# Mutating a nanobody against a bacterial plasmid stabilization protein

The target is a bacterial plasmid stabilization protein: MYEIEFHHDANEEMKAAAVYYEERVTELGSDFLDEIEQGVNRIRQFPLLWSIYEGEYRRYLLKRFPYGLIYRIETEKIFIIAVVHLHRKPRYWKGRG

The starting nanobody, numbered sequentially like the target: QVQLVETGGGLVQAGGSLRLSCAASGRTFLIRGMAWFRQAPGTEREFVALIARDGRTLYADSVKGRFVISRDNDKNMAYLQMNSLKSEDTAIYYCGAPALGGAGYLRRPSGIDYWGQGTQVTVSS

Here is the predicted structure of the unmutated complex.
């Protein structure tokens, strides 16, 4: 029902993480992307289920990887503003709008 | 880095068929969906078809029932079988790999991370 849109920088974060994992262990980058896709599907299906992080933004946490999807719900779409490593500076993505 | 190379374009008479192929190489684990777009002179690049990693497909209304997209994940290939071709199908056809997070939903050129160089399809009467 909801369309999914990634901020450009979130897409680049996701690609960089996937490359990082794949370079360490064959297929691990693919596993990371599988879990991202599963998380996106869960967010689309149940957009209000995941924890409110700040203001209008919510955070979905991956299980196998120290990453989260930061998103907001718009009228007809879900906007993923960041694919964050959980140990990175909090709210570094706030300037993306 | 992902490279996409299209093959199979050419000249065909109206009513005929062509099969396009798209070969991906490089960091192919980044390829989640594969798509075909096309561009005729003086127009914007338009969506033709998309196939998700799990095999789900999406088609532009103008090609439904005539075109079939498929993929071979083991070979990192996507194919576009084009049947009942019309002069309106004349265009450069591009293979694209959609952005990772939106692979199943993006029908716009801006949703494509990697493009091939294109292959010309010309349908004559």
């Amino acid at each position: 029902m909801y369309e999914i849109e990634f901020h450009h920088d979130a897409n680049e974060e996701m690609k960089a993480a996937a490359v990082y994992y794949e370079e360490r262990v064959t297929e691990l980058g693919s596993d990371f992307l599988d879990e991202i896709e599963q998380g996106v599907n869960r967010i689309r299906q149940f957009p209000l289920l995941w924890s409110i992080y700040e203001g209008e933004y919510r955070r979905y946490l991956l299980k196998r990887f120290p990453y989260g999807l930061i998103y907001r719900i718009e009228t007809e779409k879900i906007f993923i503003i960041a694919v964050v490593h959980l140990h990175r500076k909090p709210r570094y993505w706030k300037g993306r709008g | 880095q992902v490279q996409l190379v299209e093959t199979g374009g050419g000249l065909v008479q109206a009513g005929g068929s062509l099969r396009l192929s798209c070969a991906a190489s490089g960091r192919t684990f980044l390829i989640r969906g594969m798509a075909w777009f096309r561009q005729a002179p003086g127009t914007e690049r338009e969506f033709v078809a998309l196939i998700a990693r799990d095999g789900r497909t999406l088609y532009a209304d103008s090609v439904k029932g005539r075109f079939v997209i498929s993929r071979d994940n083991d070979k990192n290939m996507a194919y576009l079988q084009m049947n009942s071709l019309k002069s309106e199908d004349t265009a450069i056809y591009y293979c694209g790999a959609p952005a990772l997070g939106g692979a199943g939903y993006l029908r716009r050129p801006s949703g494509i991370d990697y493009w091939g160089q294109g292959t010309q399809v010309t349908v004559s009467s």

All structures and binding outcomes here are computed predictions, and none comes from an experiment.

## R32K

The binder's Arg32, in CDR1, hydrogen-bonds to the target's Ser30, rests against Leu33 and forms salt bridges with Asp34 and Glu37. The R32K mutant is predicted to bind less tightly than the parent sequence, so it is dropped.

Lysine keeps the other partners but loses Glu37. Its amine spans less than arginine's broad guanidinium group, which may be the cost in this particular parent.

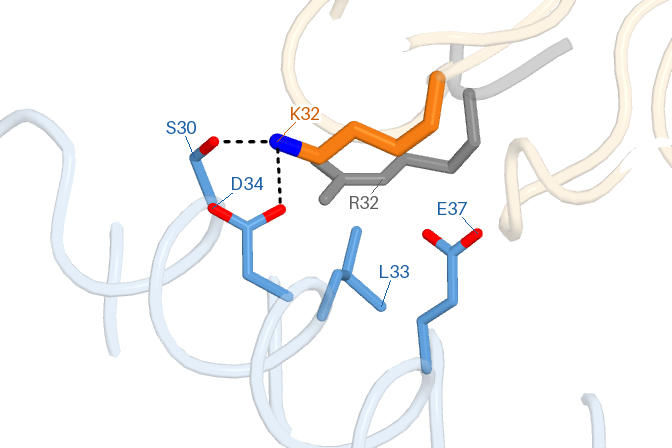
R32K beside the target's Ser30, Leu33, Asp34 and Glu37, with the old side chain in gray, the new one in orange and target residues in blue. The close-ups each come from a single predicted structure, whose polar contacts are dashed; the discussion ignores those that don't recur across predictions.

## Y105N

Tyr105, in the binder's CDR3, leans on Ile4 in a strand of the target. With Y105N, predicted binding improves, and the mutant becomes the parent sequence.

Asparagine only grazes the target's Glu3, but its neighbors move in: Gly104 makes a backbone-to-backbone hydrogen bond with Ile4, and Ala103 meets Phe6. Removing the bulky ring probably lets the loop settle against the strand.

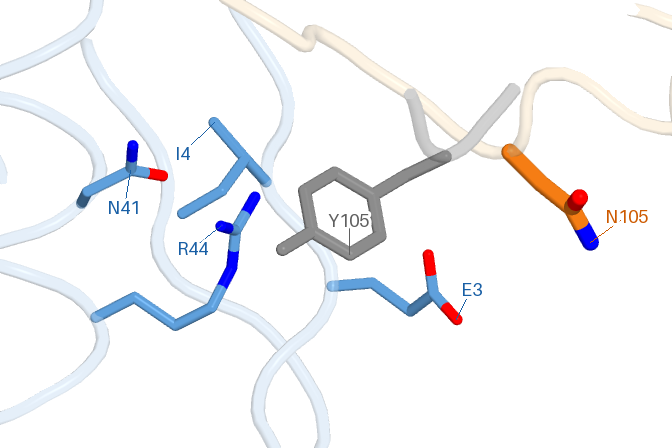
Y105N with the target's Glu3, Ile4, Asn41 and Arg44.

## G101T and D113T

In CDR3, Gly101 lightly brushes the target's Ile4, Phe6, Met14, Ile36, Glu37 and Val40, while Asp113 skims Asn11 and Lys15. For this binder, the pair severely hinders predicted binding, and neither mutation is kept.

Thr101 touches Glu37, and Thr113 finds no lasting partner. A branched side chain may crowd the space that glycine occupies, or the lost charge near Lys15 may matter.

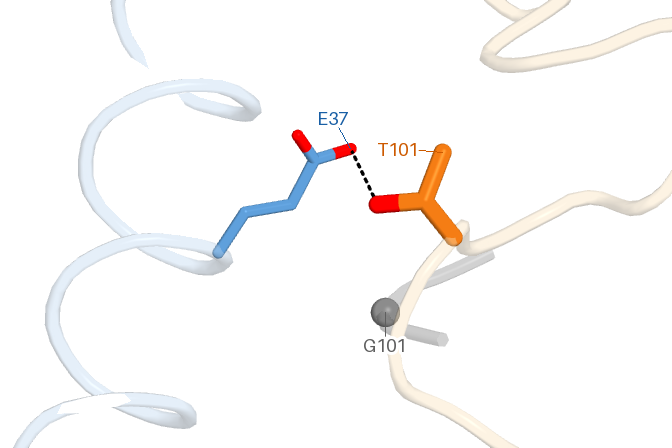
G101T and the target's Glu37, with the old binder overlaid on the new pose.

## R32N and G101R

This mutant replaces both Arg32, which pairs with the target's Asp34 and Glu37, and the closely surrounded Gly101. Once both mutations are in, affinity is expected to be much lower. The parent stays.

The mutant cannot be placed reliably on the target, so there are no new contacts to read. Lost salt bridges and a long side chain in a tight spot are both plausible causes.

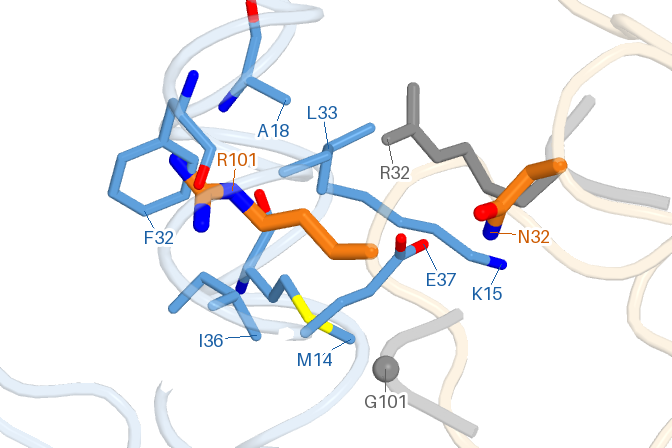
R32N and G101R overlaid on the parent's pose, near the target's Met14, Leu33, Ile36 and Glu37.

## R53F and N105H

Arg53, in CDR2, hydrogen-bonds to the target's Ser30 and pairs with Asp34, while Asn105 grazes Glu3. The predicted call is sharply reduced binding, and the mutant is discarded.

The binder shifts, putting Phe53 against Glu37 and His105 against Glu5. Like charges also draw together: the binder's Arg56 nears the target's Arg44, and its Asp113 nears Glu12. Trading a salt bridge for a neutral ring probably contributes, though histidine may share the blame.

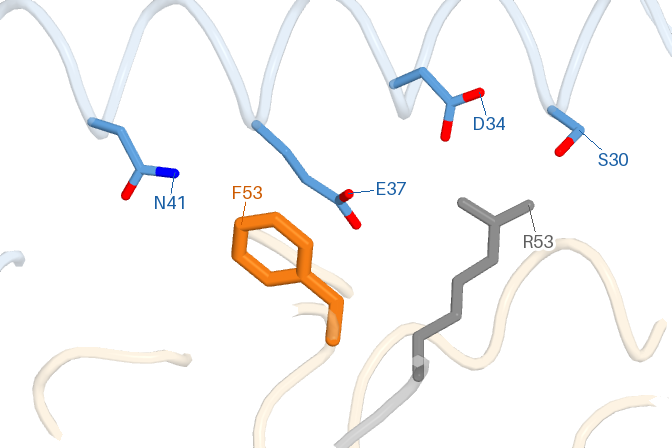
R53F with the target's Ser30, Asp34, Glu37 and Asn41.

## L30M and L100K

Leu30, in CDR1, makes glancing contact with the target's Ala18 and Leu33, and Leu100, in CDR3, nestles against Met14 and Leu33. In the prediction, these mutations seem to diminish affinity greatly, so both are dropped.

No dependable binding arrangement emerges. Burying lysine's charge among greasy side chains is the likelier problem, but methionine's effect cannot be separated out.

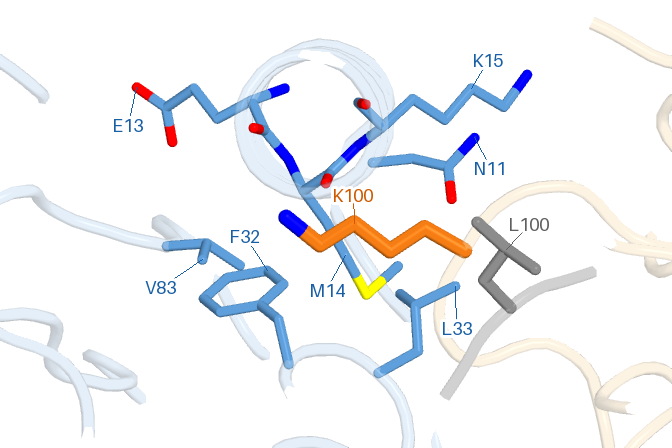
L100K overlaid on the parent's pose, near the target's Asn11, Met14, Lys15 and Leu33.

## N105D and D113S

The binder's Asn105 sits lightly by the target's Glu3, and Asp113 by Asn11 and Lys15. This mutant is predicted to bind less tightly than the parent sequence, which stays in place.

Asp105 puts a negative charge next to Glu3, the backbone bond between Gly104 and the target's Ile4 disappears, and Ser113 makes no consistent contact. Repulsion may be nudging the loop off the strand, with the loss of Asp113 possibly adding to it.

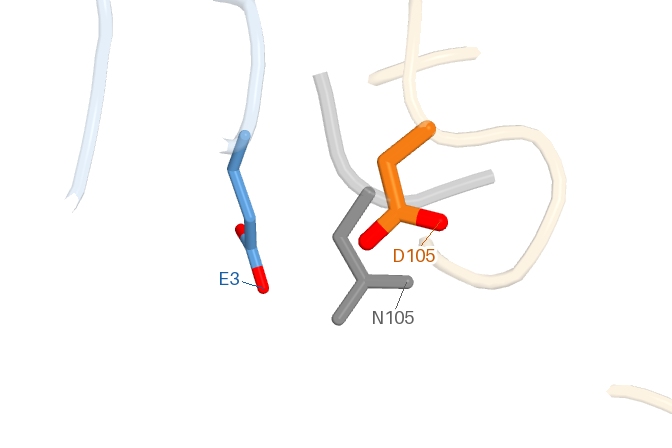
N105D beside the target's Glu3.

## R32L and G102D

Arg32 engages the target's Ser30, Leu33, Asp34 and Glu37, while Gly102, in CDR3, just reaches Ile4 and Arg44. With R32L and G102D, predicted binding weakens badly. Neither is carried forward.

Leu32 retains only Leu33, and Asp102 gains a salt bridge with Arg44. That new pairing probably cannot repay the loss of arginine's polar network, although aspartate may carry a cost of its own.

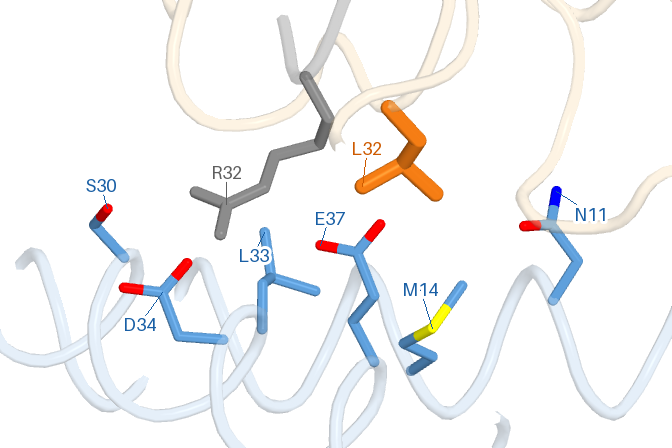
R32L with the target's Ser30, Leu33, Asp34 and Glu37.

## R53H and L100S

Arg53 holds the target's Ser30 and Asp34, and Leu100 covers Met14 and Leu33. For this binder, changing both is a major hindrance to predicted binding, and the parent is retained.

The modelled complex is too uncertain to interpret. Histidine is shorter than arginine and mostly uncharged, while serine offers little hydrophobic surface, so the binder may lose its grip at both sites.

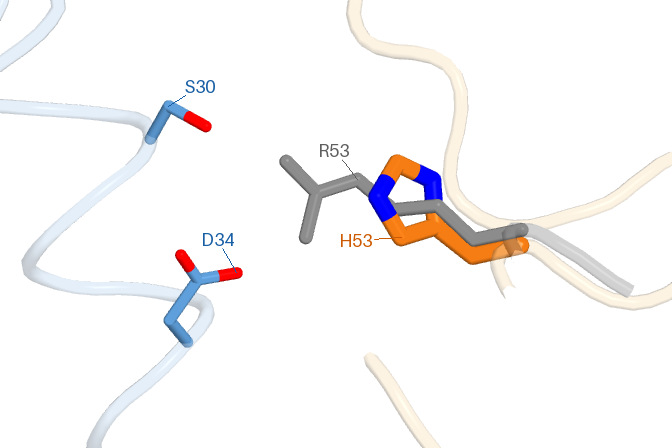
R53H overlaid on the parent's pose, beside the target's Ser30 and Asp34.

## P98S and G104R

In CDR3, Pro98 has no regular target partner, and Gly104 bonds through its backbone to the target's Ile4. Once P98S and G104R are in, affinity is expected to be higher. This mutant becomes the parent sequence.

The binder repositions. Arg104 forms a salt bridge with Glu3 and lies against Met1 and Arg44, despite the latter's like charge. The binder's Ala99 reaches Lys15, and Leu100 trades Leu33 for Phe6 and Glu37. The new charge pair may help, but Ser98, though it stays clear of the target, could also reshape the loop.

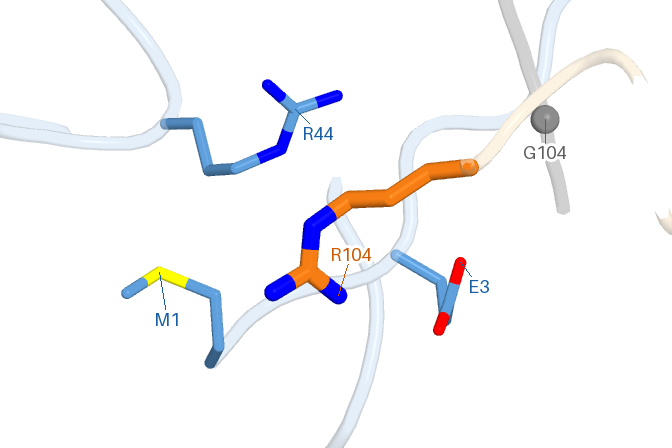
G104R with the target's Met1, Glu3 and Arg44, the old binder overlaid on the new pose.

## F29Q

Phe29, in CDR1, lies across the target's Ala18, Val19, Glu22 and Gly29. The predicted call for F29Q is reduced binding, so phenylalanine stays.

Glutamine hydrogen-bonds to Glu22 but gives up the rest of the patch. This shallow, largely nonpolar helical surface probably gains more from a covering ring than from an exposed hydrogen bond.

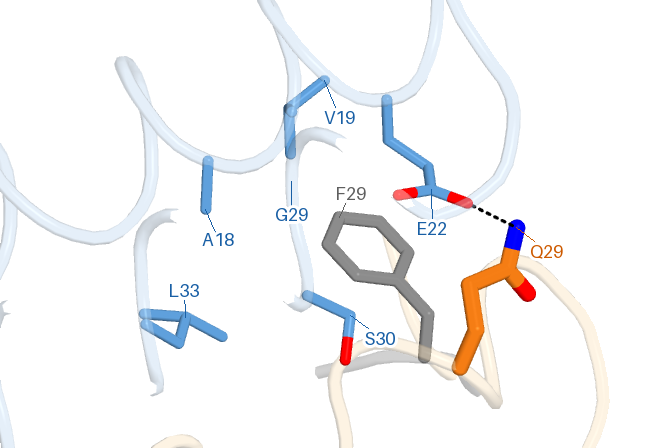
F29Q with the target's Ala18, Val19, Glu22 and Gly29.

## R108N

Arg108, in CDR3, forms a salt bridge with the target's Glu3. R108N seems to leave predicted affinity about intact, and the parent is unchanged.

Asparagine makes no stable contact with the target. The bridge may be dispensable because the binder's Arg104 already pairs with Glu3.

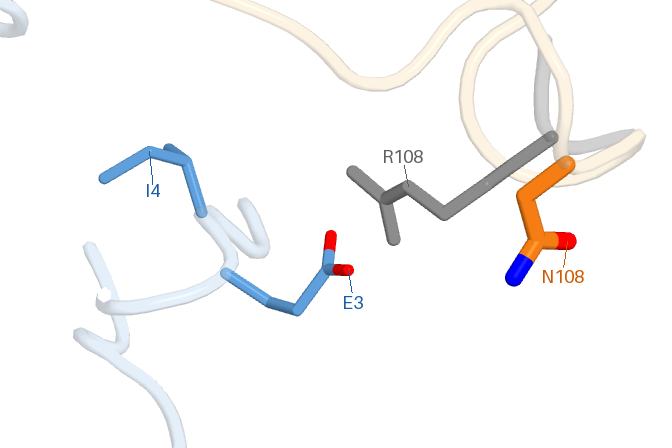
R108N with the target's Glu3 and Ile4.

## F29E and R53N

Phe29 covers the patch around the target's Ala18 and Val19, and Arg53 pairs with Asp34. The double mutant is predicted to bind far less tightly than the parent sequence and is set aside.

It has no well-defined position on the target. Glutamate would remove the ring and bring a negative charge near Glu22, while asparagine would give up the salt bridge. Both may contribute.

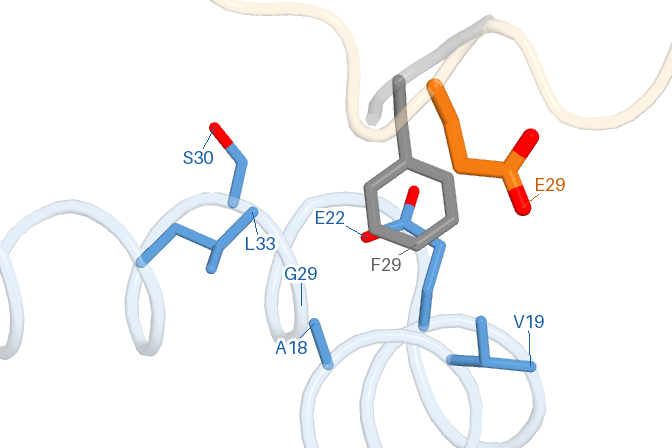
F29E overlaid on the parent's pose, near the target's Ala18, Val19, Glu22 and Gly29.

## L100Y and Y114F

Leu100 now touches the target's Phe6, Met14 and Glu37, and Tyr114, at the end of CDR3, skims Lys15. With L100Y and Y114F, predicted binding holds about steady, so the parent stays.

Tyr100 reaches Ile4, Phe6 and Val40 and hydrogen-bonds to Arg44, but the binder's Gly101 loses its backbone bond to Glu37. Phe114 still just skims Lys15. The gains and losses may roughly cancel.

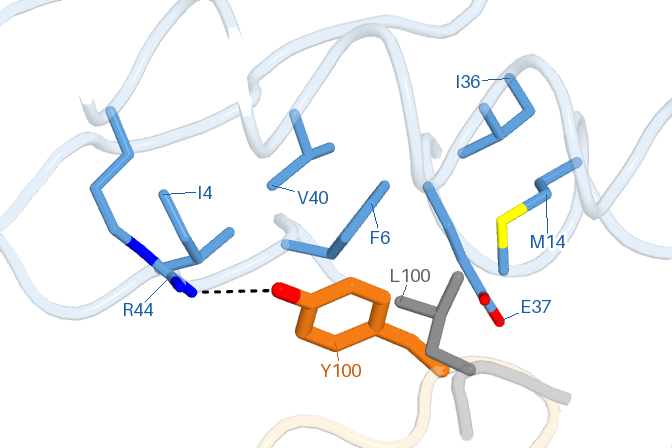
L100Y among the target's Ile4, Phe6, Met14, Glu37, Val40 and Arg44.

## Y114W

Here only Tyr114, with its faint contact to the target's Lys15, is replaced. For this binder, Y114W is predicted to be roughly neutral, and it is not adopted.

Tryptophan rests more fully on Lys15, while the binder's Arg32 loses a hydrogen bond to Ser30 and Leu100 leaves Glu37. Extra contact with a flexible lysine probably buys little.

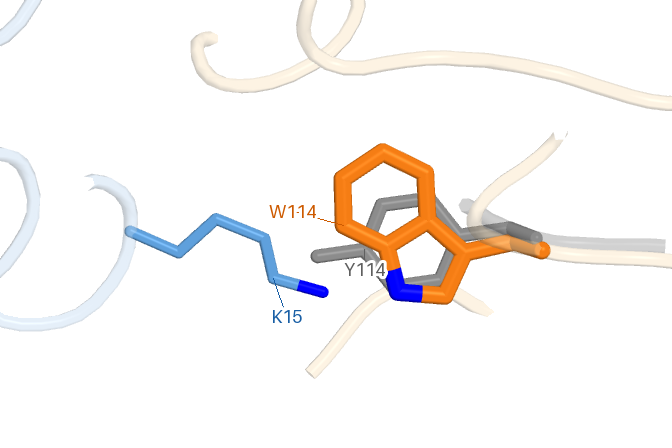
Y114W beside the target's Lys15.

## R32K in the current parent

Arg32 now hydrogen-bonds to both the backbone and side chain of the target's Ser30, touches Leu33 and pairs with Asp34 and Glu37. Once R32K is in this sequence, affinity is expected to be essentially unchanged. Arginine is retained.

Lysine again loses Glu37 and keeps the rest, and the binder's Ala99 picks up Leu33. The same mutation was unfavorable earlier, so the value of reaching Glu37 seems to depend on how the rest of the binder sits.

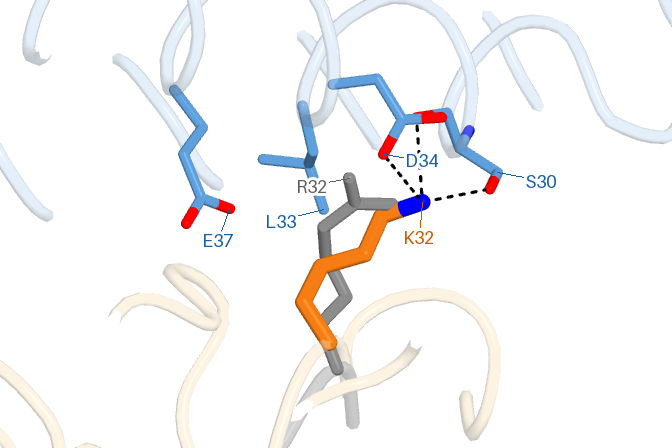
R32K with the target's Ser30, Leu33, Asp34 and Glu37.

## R53N and Y114T

Arg53 pairs with the target's Asp34, and Tyr114 lightly meets Lys15. The predicted call is reduced binding, and both mutations are dropped.

Neither new residue keeps hold of the target, and the binder's Arg32 loses a hydrogen bond to Ser30. The missing salt bridge is the more likely cause, although only aromatic replacements have proved tolerable at 114.

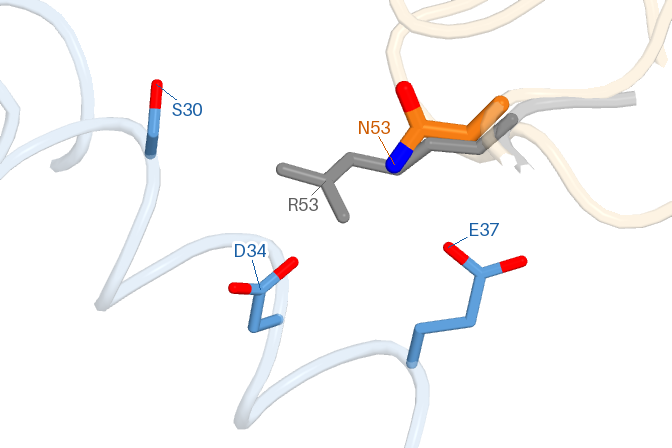
R53N with the target's Ser30, Asp34 and Glu37.

## R32N and D113Y

Arg32 bridges the target's Asp34 and Glu37, while Asp113 now hydrogen-bonds to Asn11 and pairs with Lys15. R32N and D113Y seem to diminish predicted affinity drastically. The parent stays.

No trustworthy complex is predicted. The mutant removes complementary charges from both CDR1 and CDR3, which may leave too little to orient the binder.

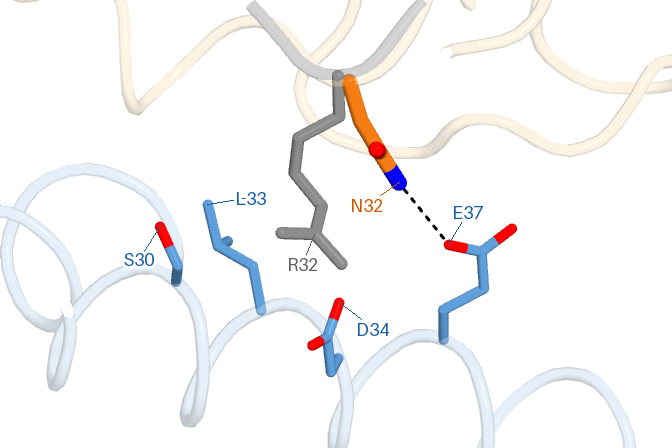
R32N with the target's Ser30, Leu33, Asp34 and Glu37.

## L100V and G102T

Leu100 sits against the target's Phe6, Met14 and Glu37, and Gly102 grazes Glu37. This mutant is predicted to bind more tightly than the parent sequence and replaces it.

The binder shifts again. Val100 touches Phe6 and Asn11, and Thr102 lies against Ile4 and hydrogen-bonds to its backbone. Arg53 gains a salt bridge with Glu37, while Gly101 lets go of Glu37 and Arg108 of Glu3. The smaller valine may make room for threonine to fasten onto the strand, but neither is tested alone.

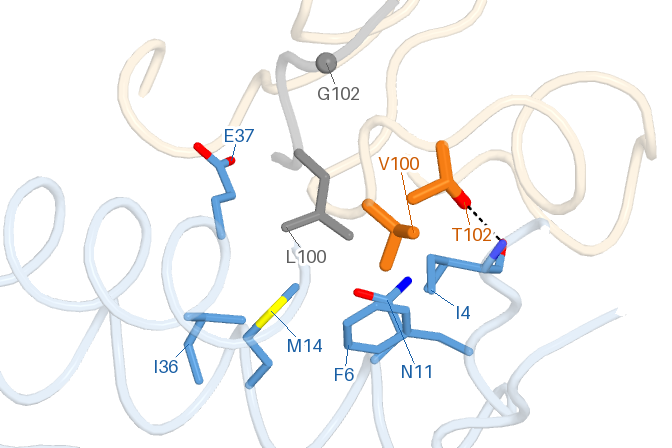
L100V and G102T with the target's Ile4, Phe6, Asn11, Met14 and Glu37.

## The resulting design

The best design carries P98S, L100V, G102T, G104R and Y105N, all in CDR3. Its interface is modelled with confidence, and it is predicted to bind far better than the starting nanobody.

Its sequence is: QVQLVETGGGLVQAGGSLRLSCAASGRTFLIRGMAWFRQAPGTEREFVALIARDGRTLYADSVKGRFVISRDNDKNMAYLQMNSLKSEDTAIYYCGASAVGTARNLRRPSGIDYWGQGTQVTVSS

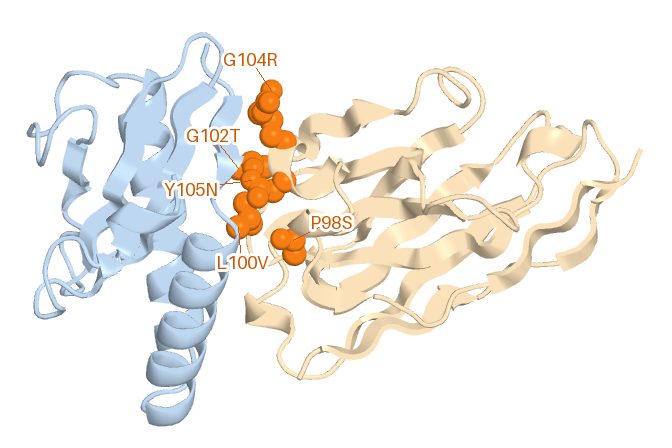
The final complex, with the target in pale blue, the binder in pale orange and the mutated side chains as orange spheres.

## What this target wants

On the target's helices, the predictions favor positive charge at binder positions 32 and 53, facing Asp34 and Glu37. Arginine is the safer choice, with lysine tolerated at 32 in one of the parents. They also favor an aromatic ring at 29 over Ala18, Val19 and Gly29. Asp113, facing Asn11 and Lys15, looks worth keeping, though it is only ever changed alongside another residue.

Along the target's strand, the predictions favor a close-fitting CDR3: a hydrophobic residue at 100 by Phe6, glycine at 101, threonine at 102 for the Ile4 backbone, and arginine at 104 near Glu3 and Glu5. Asparagine suits 105, where it ends up hydrogen-bonding to the Phe6 backbone. Of these choices, only asparagine is tested in isolation. Position 108 accepts asparagine where tried, and 114 accepts other aromatics.

The predictions disfavor polar replacements for Phe29. Judging from double mutants, it is also best to avoid neutral residues at 32 or 53, lysine or serine at 100, added bulk at 101 and a negative charge at 105 beside the target's Glu3.